Designing a minibinder against archaeal 30S ribosomal protein S6

The surface that this binder covers on archaeal S6, a protein of the small ribosomal subunit, is built mostly from helices. Aliphatic and aromatic side chains run along it, interspersed with lysines and other polar groups. The binder had 73 residues and met this surface chiefly through its second helix, supported by its first helix, a loop and its strands.

Target sequence: MKYSAIILVEGDSKIIKLFESEEKKFNNKRAFYKLNKKNGLIEFNIQAEDSTALRAMLNSITKNLIVYEKIKWITKQKKK

Starting binder sequence: NKRFRVRMLIRPKPGVDVSEEAKRVLREEPLEMEVEADDEEEAREEAERMLSFGRRVAEENGFVLTFEIEELQ

The predicted pose of the binder on its target:
């Protein structure tokens, strides 16, 4: 039985490069993700063998995105 | 297996200035996740693996990401 999910994120290529470099640490035989670039969007294409593995992958990706957003907001160069 | 609450903390490195607004954002809603593991050491290793991206982002921008881990009932 297989589960899939797609996460679409507005972002830049820096997110893609960082998540691609960490892909091996997240991916395993029960769940993995692949990244795609789509017209200013980043697509996380997630595959999982079971719902528990899907939930764990979604949690990991979303928690990392929250950290990224907080750091980007704090360090954005346009804010003075 | 046991259940652990992992609370993620983001703090500026020594010498890094952040505004009071930035300090508030860093304290806003602690980031939490649950991890199943045999003990706290294993839970920490799993958290490190799952959050390696966030740690790298924080470090590249002058911040430190640390974990507080608590065993749940």
């Amino acid at each position: 039985m297989k589960y899939s999910a797609i996460i679409l994120v507005e972002g830049d290529s820096k997110i893609i490069k960082l998540f691609e470099s960490e892909e091996k640490k997240f991916n395993n035989k029960r769940a993995f993700y692949k990244l795609n670039k789509k017209n200013g969007l980043i697509e996380f294409n997630i595959q999982a063998e079971d719902s528990t593995a899907l939930r764990a992958m979604l949690n990991s990706i979303t928690k990392n995105l929250i950290v990224y957003e907080k750091i980007k907001w704090i360090t954005k160069q346009k804010k003075k | 297996n046991k259940r652990f609450r992992v609370r993620m903390l983001i703090r500026p490195k020594p010498g890094v200035d952040v505004s009071e607004e930035a300090k508030r954002v860093l304290r806003e809603e602690p980031l939490e996740m649950e991890v199943e593991a045999d003990d706290e050491e294993e839970a920490r290793e799993e958290a490190e693996r799952m959050l390696s991206f966030g740690r790298r982002v924080a470090e590249e921008n002058g911040f430190v990401l640390t974990f507080e881990i608590e065993e749940l009932q």

All structures were predicted, and each change's effect on binding was computed rather than measured. Every candidate was made from the best design so far and compared with it.

The first candidate, Glu29→Asp in the binder's loop, ranked level with the start and was not kept. Either acid only grazed target Lys70, so shortening the side chain altered little.

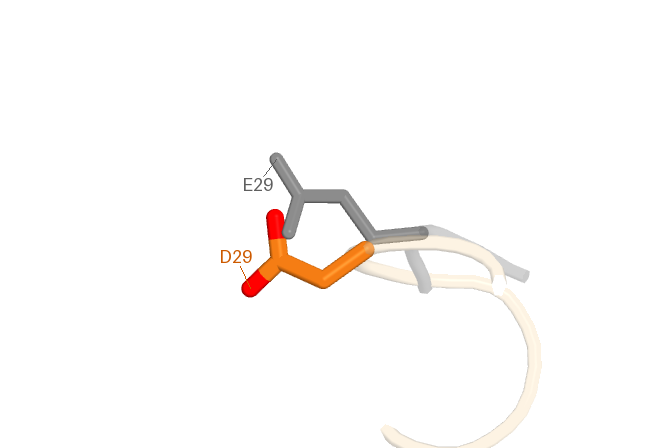
Glu29→Asp, with the old side chain gray and the new one orange; target residues, blue in the close-ups, are too distant to appear here. Each close-up shows one of several predicted models, with close polar atoms joined by dashes; a bond that most other predictions lack is treated as absent in the text.

Changing Gly54→Leu, Arg56→Phe, Val57→Leu and Glu60→Tyr together in the second helix also left the ranking about the same. Leu54 lay against target Asn64, Val67 and Tyr68 but lacked the glycine's backbone hydrogen bond to Asn64. Phe56 gave up a hydrogen bond to target Ser21 and a salt bridge with Glu22, Leu57 kept the valine's partners, and Tyr60 found no lasting contact. New packing may have offset lost polar bonds, and the starting design stayed.

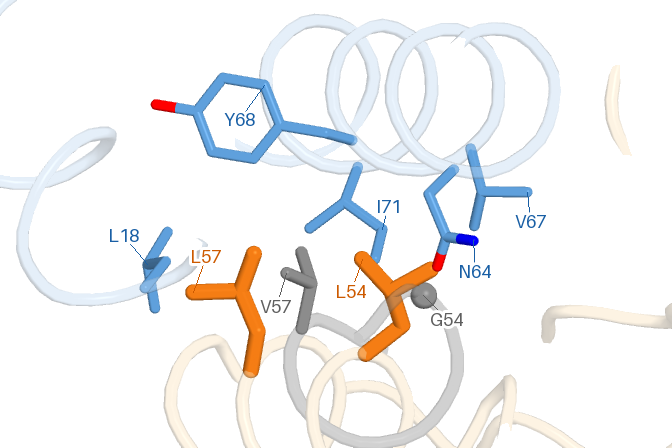
Gly54→Leu and Val57→Leu beside target Leu18, Asn64, Val67, Tyr68 and Ile71.

Glu21→Ile in the first helix, with Met50→Arg, Phe53→Tyr and Asn61→Gln in the second, ranked far worse. The binder could not be placed reliably, leaving only the old contacts to interpret. Met50 had rested on target Ser60, and Phe53 had sat among target Leu18, Phe19, Glu22, Asn64 and Tyr68. A new charge or hydroxyl may have been hard to accommodate there, but no single change could be blamed.

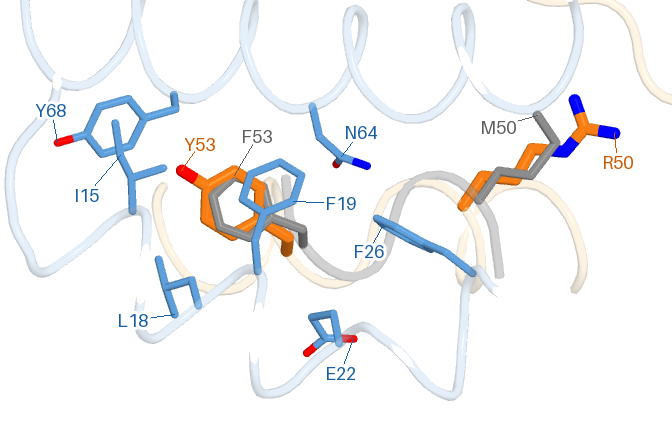
Phe53→Tyr and Met50→Arg, with target residues including Leu18, Phe19, Phe26 and Asn64.

Lys23→Tyr in the first helix and Leu51→Tyr in the second together outperformed the start in silico. Position 23 had no persistent target contact before or after. Tyr51 kept the leucine's contact with target Lys63 and extended to Val67, while binder Ile10 gained target Lys70 and binder Arg56 gained target Leu18. Broader nonpolar coverage was a plausible reason, although the two changes were not separated. Both were carried forward.

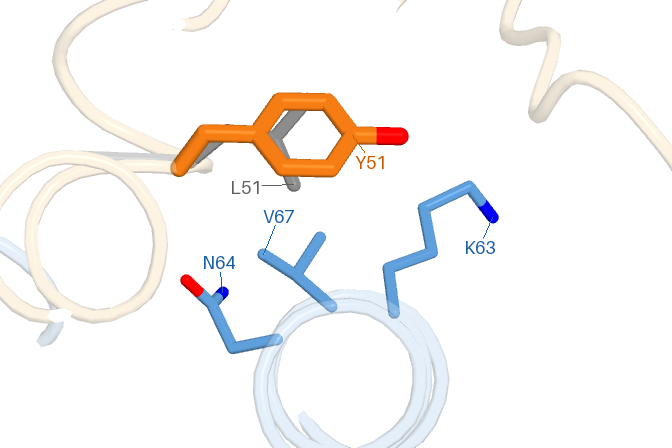
Leu51→Tyr next to target Lys63, Asn64 and Val67.

The pairing of Glu21→Val in the first helix with Glu32→Gln in the loop was expected to hurt binding. Val21 settled against target Trp73, which the glutamate had only brushed, and position 32 stayed at the fringe of target Lys63. Binder Val25 lost its contact with target Lys70, while binder Met33 gained one with Lys63. These exchanges did not clearly explain the decline.

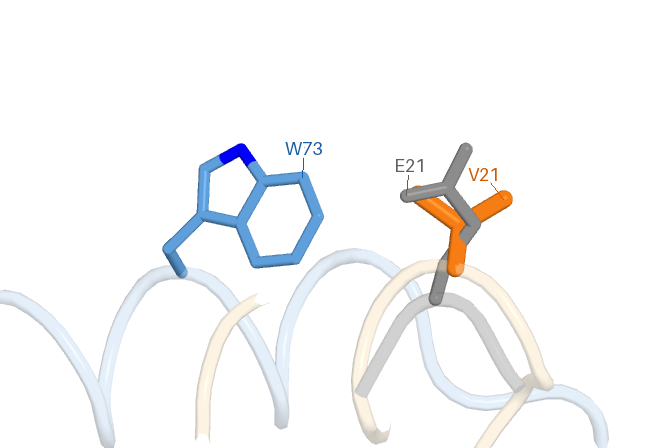
Glu21→Val beside target Trp73.

Leu26→Tyr, alone in the first helix, was inferior by the score. The leucine had touched target Ile74, and the tyrosine reached Lys70 and Trp73 as well. Its neighbors rearranged, however: binder Ile10 moved from target Val67 to Ile71, and target Lys70 lost both its packing with binder Val25 and its backbone hydrogen bond with binder Glu28. The larger ring apparently disturbed more than it contributed.

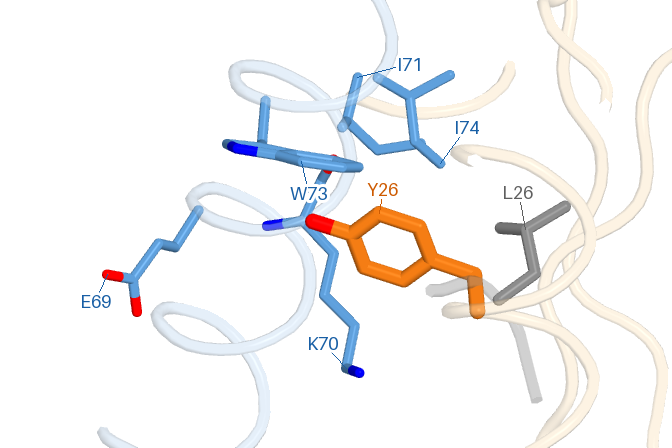
Leu26→Tyr among target Glu69, Lys70, Ile71, Trp73 and Ile74.

A candidate combining Leu31→Asp in the loop with Phe53→Ile in the second helix ranked better. Asp31 still lay against target Ile66 and replaced the leucine's packing on Lys63 with a salt bridge. Ile53 kept target Leu18, Phe19 and Asn64, let go of Ile15, and added Glu22, Phe26 and a backbone hydrogen bond to Asn64. The charge pair, a better fit of the smaller branched side chain, or both could have been responsible. This became the best design so far.

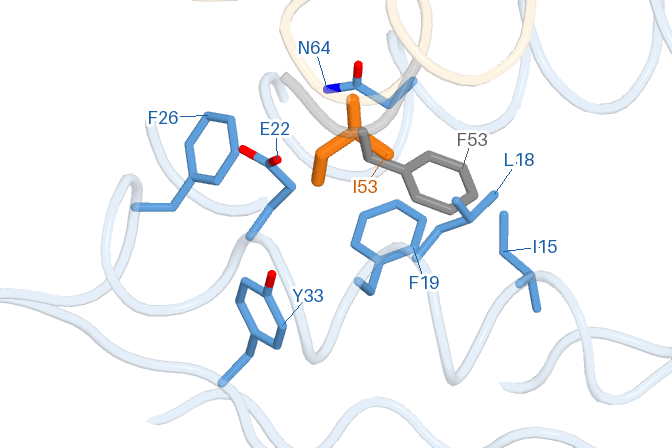
Phe53→Ile, with target residues including Ile15, Leu18, Phe19, Glu22, Phe26 and Asn64.

Phe4→Tyr in the first strand, together with Tyr51→Leu, Ser52→Gly and Ile53→Phe in the second helix, underperformed in silico. Position 4 stayed out of the interface. Leu51 lost target Val67, Phe53 gave up target Glu22, Phe26 and the bond to Asn64, and binder Asp31 switched its salt bridge from target Lys63 to Lys70. This was consistent with a preference for isoleucine at 53, though glycine could also have destabilized the helix.

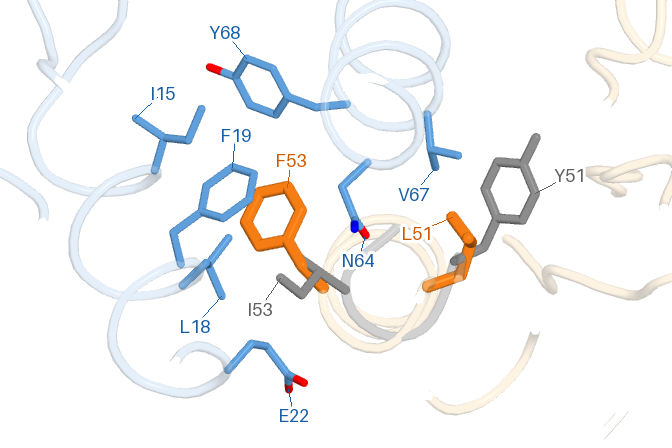
Ile53→Phe and Tyr51→Leu near target Leu18, Phe19, Asn64, Val67 and Tyr68.

With Glu32→Pro in the loop, Tyr51→Leu and Gly54→Ala in the second helix, and Glu68→Val in the third strand, the next candidate was superior by the score. Ala54 preserved the backbone hydrogen bond to target Asn64 and added packing on Val67. Pro32 lost a backbone hydrogen bond to target Lys63, Leu51 made only glancing contact, and binder Val68 made none that lasted. Elsewhere, binder Val25 gained packing and a backbone hydrogen bond with target Lys70, while binder Asp31 lost its salt bridge. Alanine favors helices, and its methyl group may have taken over the tyrosine's role at Val67, but its effect was not isolated. All four changes were kept.

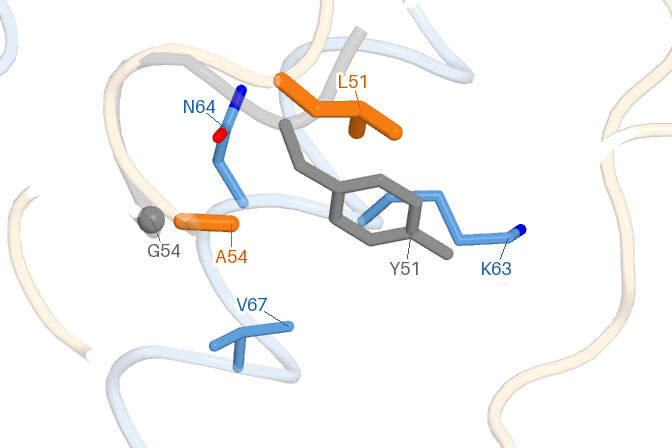
Gly54→Ala and Tyr51→Leu beside target Lys63, Asn64 and Val67.

Asp17→Glu, in the loop before the first helix, made no appreciable difference to the ranking and was left behind. Both acids merely skimmed target Lys78, so the extra length brought no salt bridge.

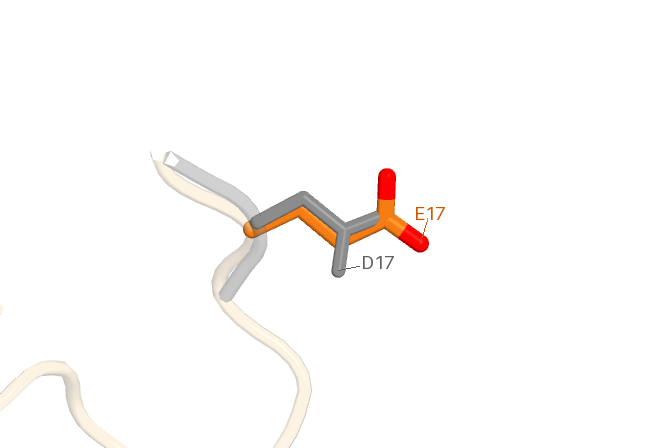
Asp17→Glu, with no target residue near enough to be drawn.

Ile10→Leu in the first strand, combined with Leu51→Tyr in the second helix, ranked worse. Position 10 shifted from target Val67 to Ile71, and binder Met8 lost target Lys63. Tyr51 leaned on Lys63 but this time did not pack against Val67. Poorer coverage of that valine may have been the cost, and any benefit of tyrosine at 51 seemed to depend on its surroundings.

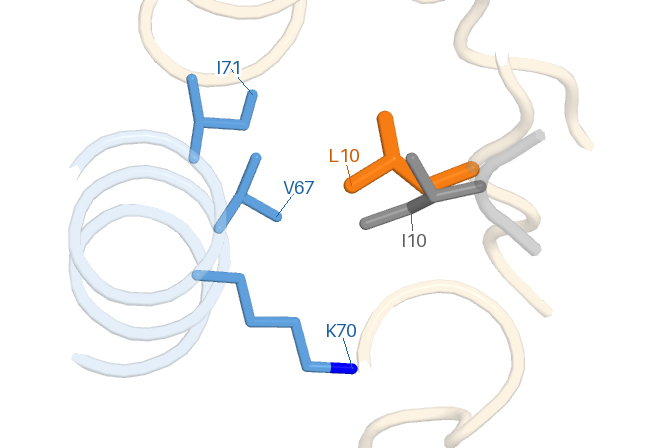
Ile10→Leu near target Val67, Lys70 and Ile71.

The set of Asp17→Glu in the loop, Ala22→Tyr and Leu26→Thr in the first helix, and Met50→Ser in the second was expected to hurt. Glu17 remained peripheral, and Tyr22 touched target Ile74 as the alanine had, but Thr26 hardly reached that residue. Ser50 retained the backbone hydrogen bonds to target Ser60 and Asn64 while losing the methionine's packing on Ala56 and Ser60. Replacing hydrophobic side chains with short polar ones probably left both patches less well covered.

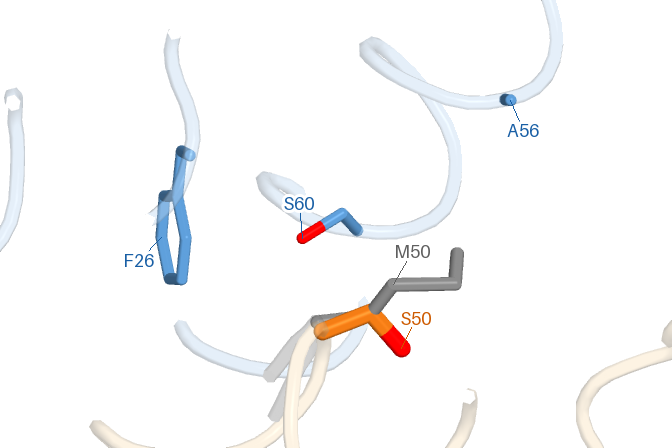
Met50→Ser beside target Phe26, Ala56 and Ser60.

Glu21→Met in the first helix roughly tied with the best design so far and was not adopted. Methionine lay against target Trp73, which the glutamate scarcely met. As with valine earlier, a hydrophobic contact from this position brought no evident reward.

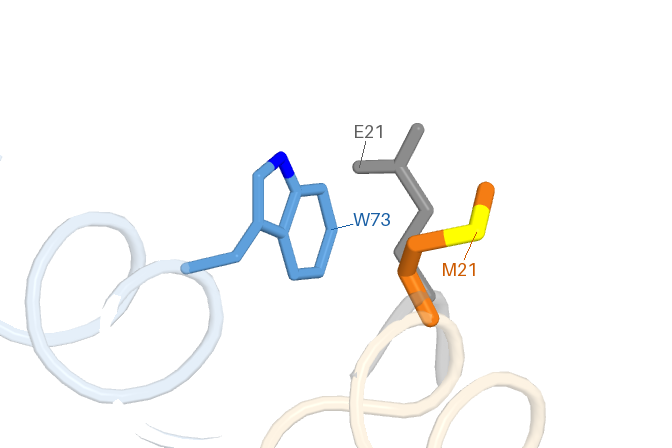
Glu21→Met next to target Trp73.

Ala54→Leu, alone in the second helix, underperformed in silico by a wide margin. The alanine had sat against target Val67 with its backbone bonded to Asn64, whereas leucine gave no trustworthy model of the complex. The likeliest reading was that the helices approached too closely for a bulky side chain. Leucine had been tolerated here in the second candidate, among different neighbors, so the limit on size may be particular to this arrangement.

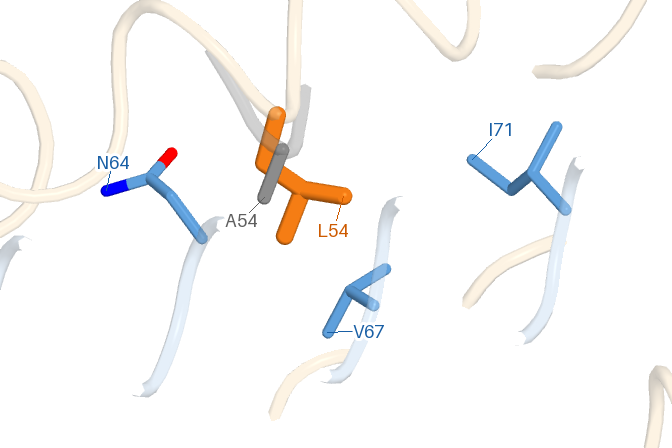
Ala54→Leu with target Asn64, Val67 and Ile71.

Leu26→Pro in the first helix and Arg56→Glu in the second were, as a pair, far inferior by the score. Glu56 touched target Leu18 but forfeited the hydrogen bond to Ser21 and put a negative charge beside Glu22, formerly the arginine's salt-bridge partner. Pro26 contacted target Trp73 instead of Ile74, and binder Val25 lost its hold on target Lys70. Charge repulsion and distortion of the helix by proline were both credible causes.

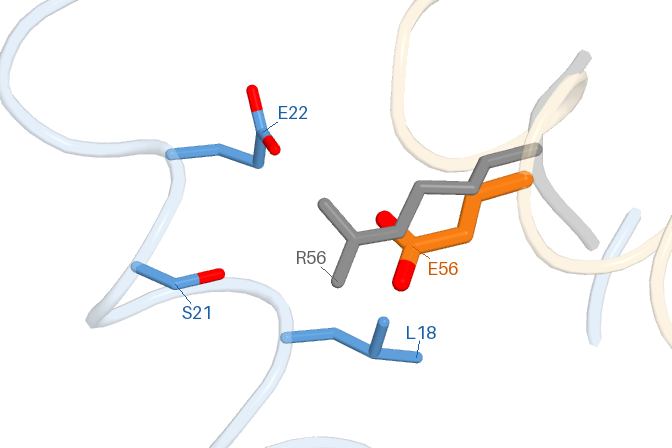
Arg56→Glu near target Leu18, Ser21 and Glu22.

Another candidate carried Ala22→Ser in the first helix, Pro32→Glu in the loop, and Glu45→Arg and Ser52→Arg in the second helix, and it ranked worse. Arg52 turned a hydrogen bond with target Glu22 into a salt bridge and lay along Lys25, while Glu32 recovered the backbone bond to target Lys63. Ser22 still touched target Ile74, Arg45 had no stable target partner, and binder Pro30 lost target Ile66. The contacts gave no clear explanation, although a hydroxyl against isoleucine may have been unfavorable.

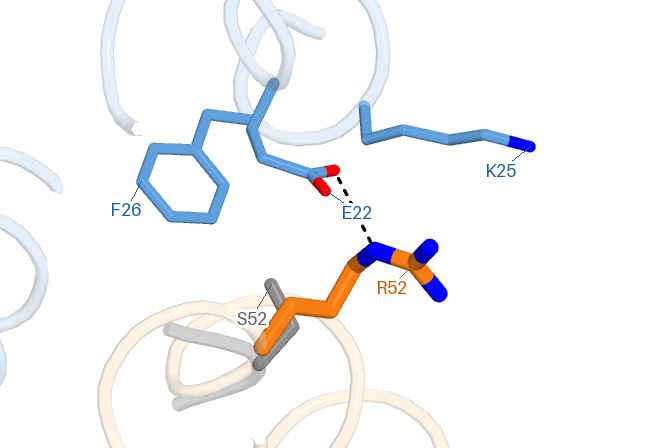
Ser52→Arg beside target Glu22, Lys25 and Phe26.

Arg49→Tyr, a single change in the second helix, was expected to help. The arginine had packed against target Lys25 and hydrogen-bonded to the backbone of Lys25 and Phe26. Tyrosine remained hydrogen-bonded to Lys25 and spread its packing over Lys25, Phe26 and Lys29. Nearby, binder Met50 took over contact with Phe26 from binder Ile53, which also lost its bond to target Asn64, and binder Ser52 gained a hydrogen bond to Lys25. A neutral ring probably suited the phenylalanine and the lysines' aliphatic stems better than another positive charge did. The change was kept.

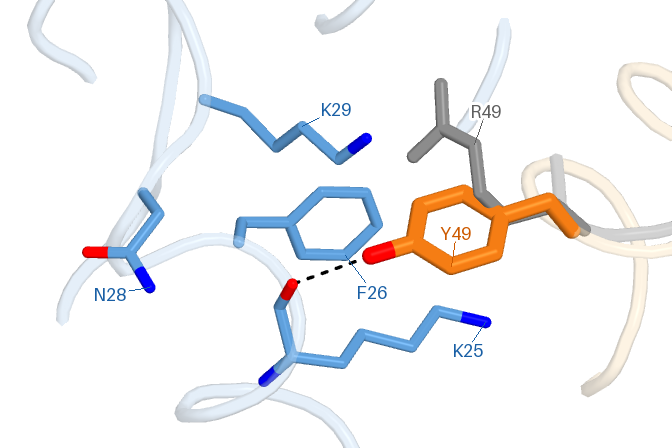
Arg49→Tyr among target Lys25, Phe26, Asn28 and Lys29.

That candidate was the best overall, ranking far better than the start, with a confidently predicted interface. It carried Lys23→Tyr, Leu31→Asp, Glu32→Pro, Arg49→Tyr, Phe53→Ile, Gly54→Ala and Glu68→Val, with position 51 back at leucine. Only the change at 49 was tested alone, and some of the others may simply have been passengers.

Final binder sequence: NKRFRVRMLIRPKPGVDVSEEAYRVLREEPDPMEVEADDEEEAREEAEYMLSIARRVAEENGFVLTFVIEELQ

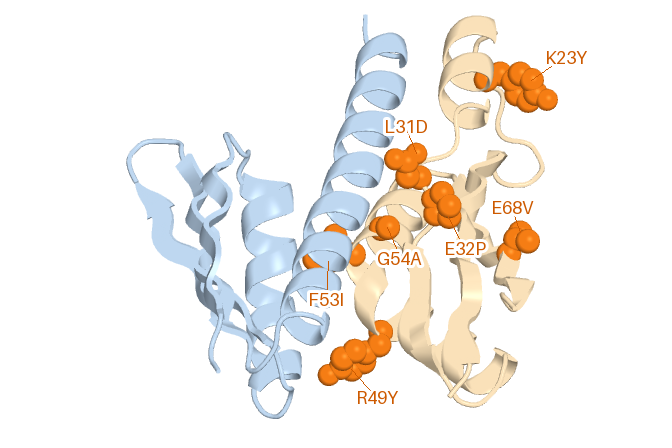
The final complex, with the target pale blue, the binder pale orange and side chains that differ from the start as orange spheres.

Against this target, the predictions favor a binder whose second helix carries the interface. They favor tyrosine at 49 against target Lys25, Phe26 and Lys29, a long hydrophobic residue such as methionine at 50 over target Ala56 and Ser60, isoleucine at 53 against target Leu18 and Phe19, and a small alanine at 54 beside target Asn64 and Val67. Binder Ser52 and Arg56 supply polar partners for target Glu22. Farther along, binder Met8 and Ile10 cover target Val67, binder Val57, Asn61 and Phe63 meet target Ile71, and binder Ala22, Val25 and Leu26 present aliphatic side chains to target Ile74.

The predictions argue against bulk at 54 in this setting and against tyrosine at 26. Less directly, since the changes came in groups, they disfavor an acid at 56, proline or threonine at 26, and serine or arginine at 50. Extra contact with target Trp73 or an added salt bridge did not reliably improve predicted binding, so the favored side chains are those that fit their patch while leaving the surrounding interface largely intact.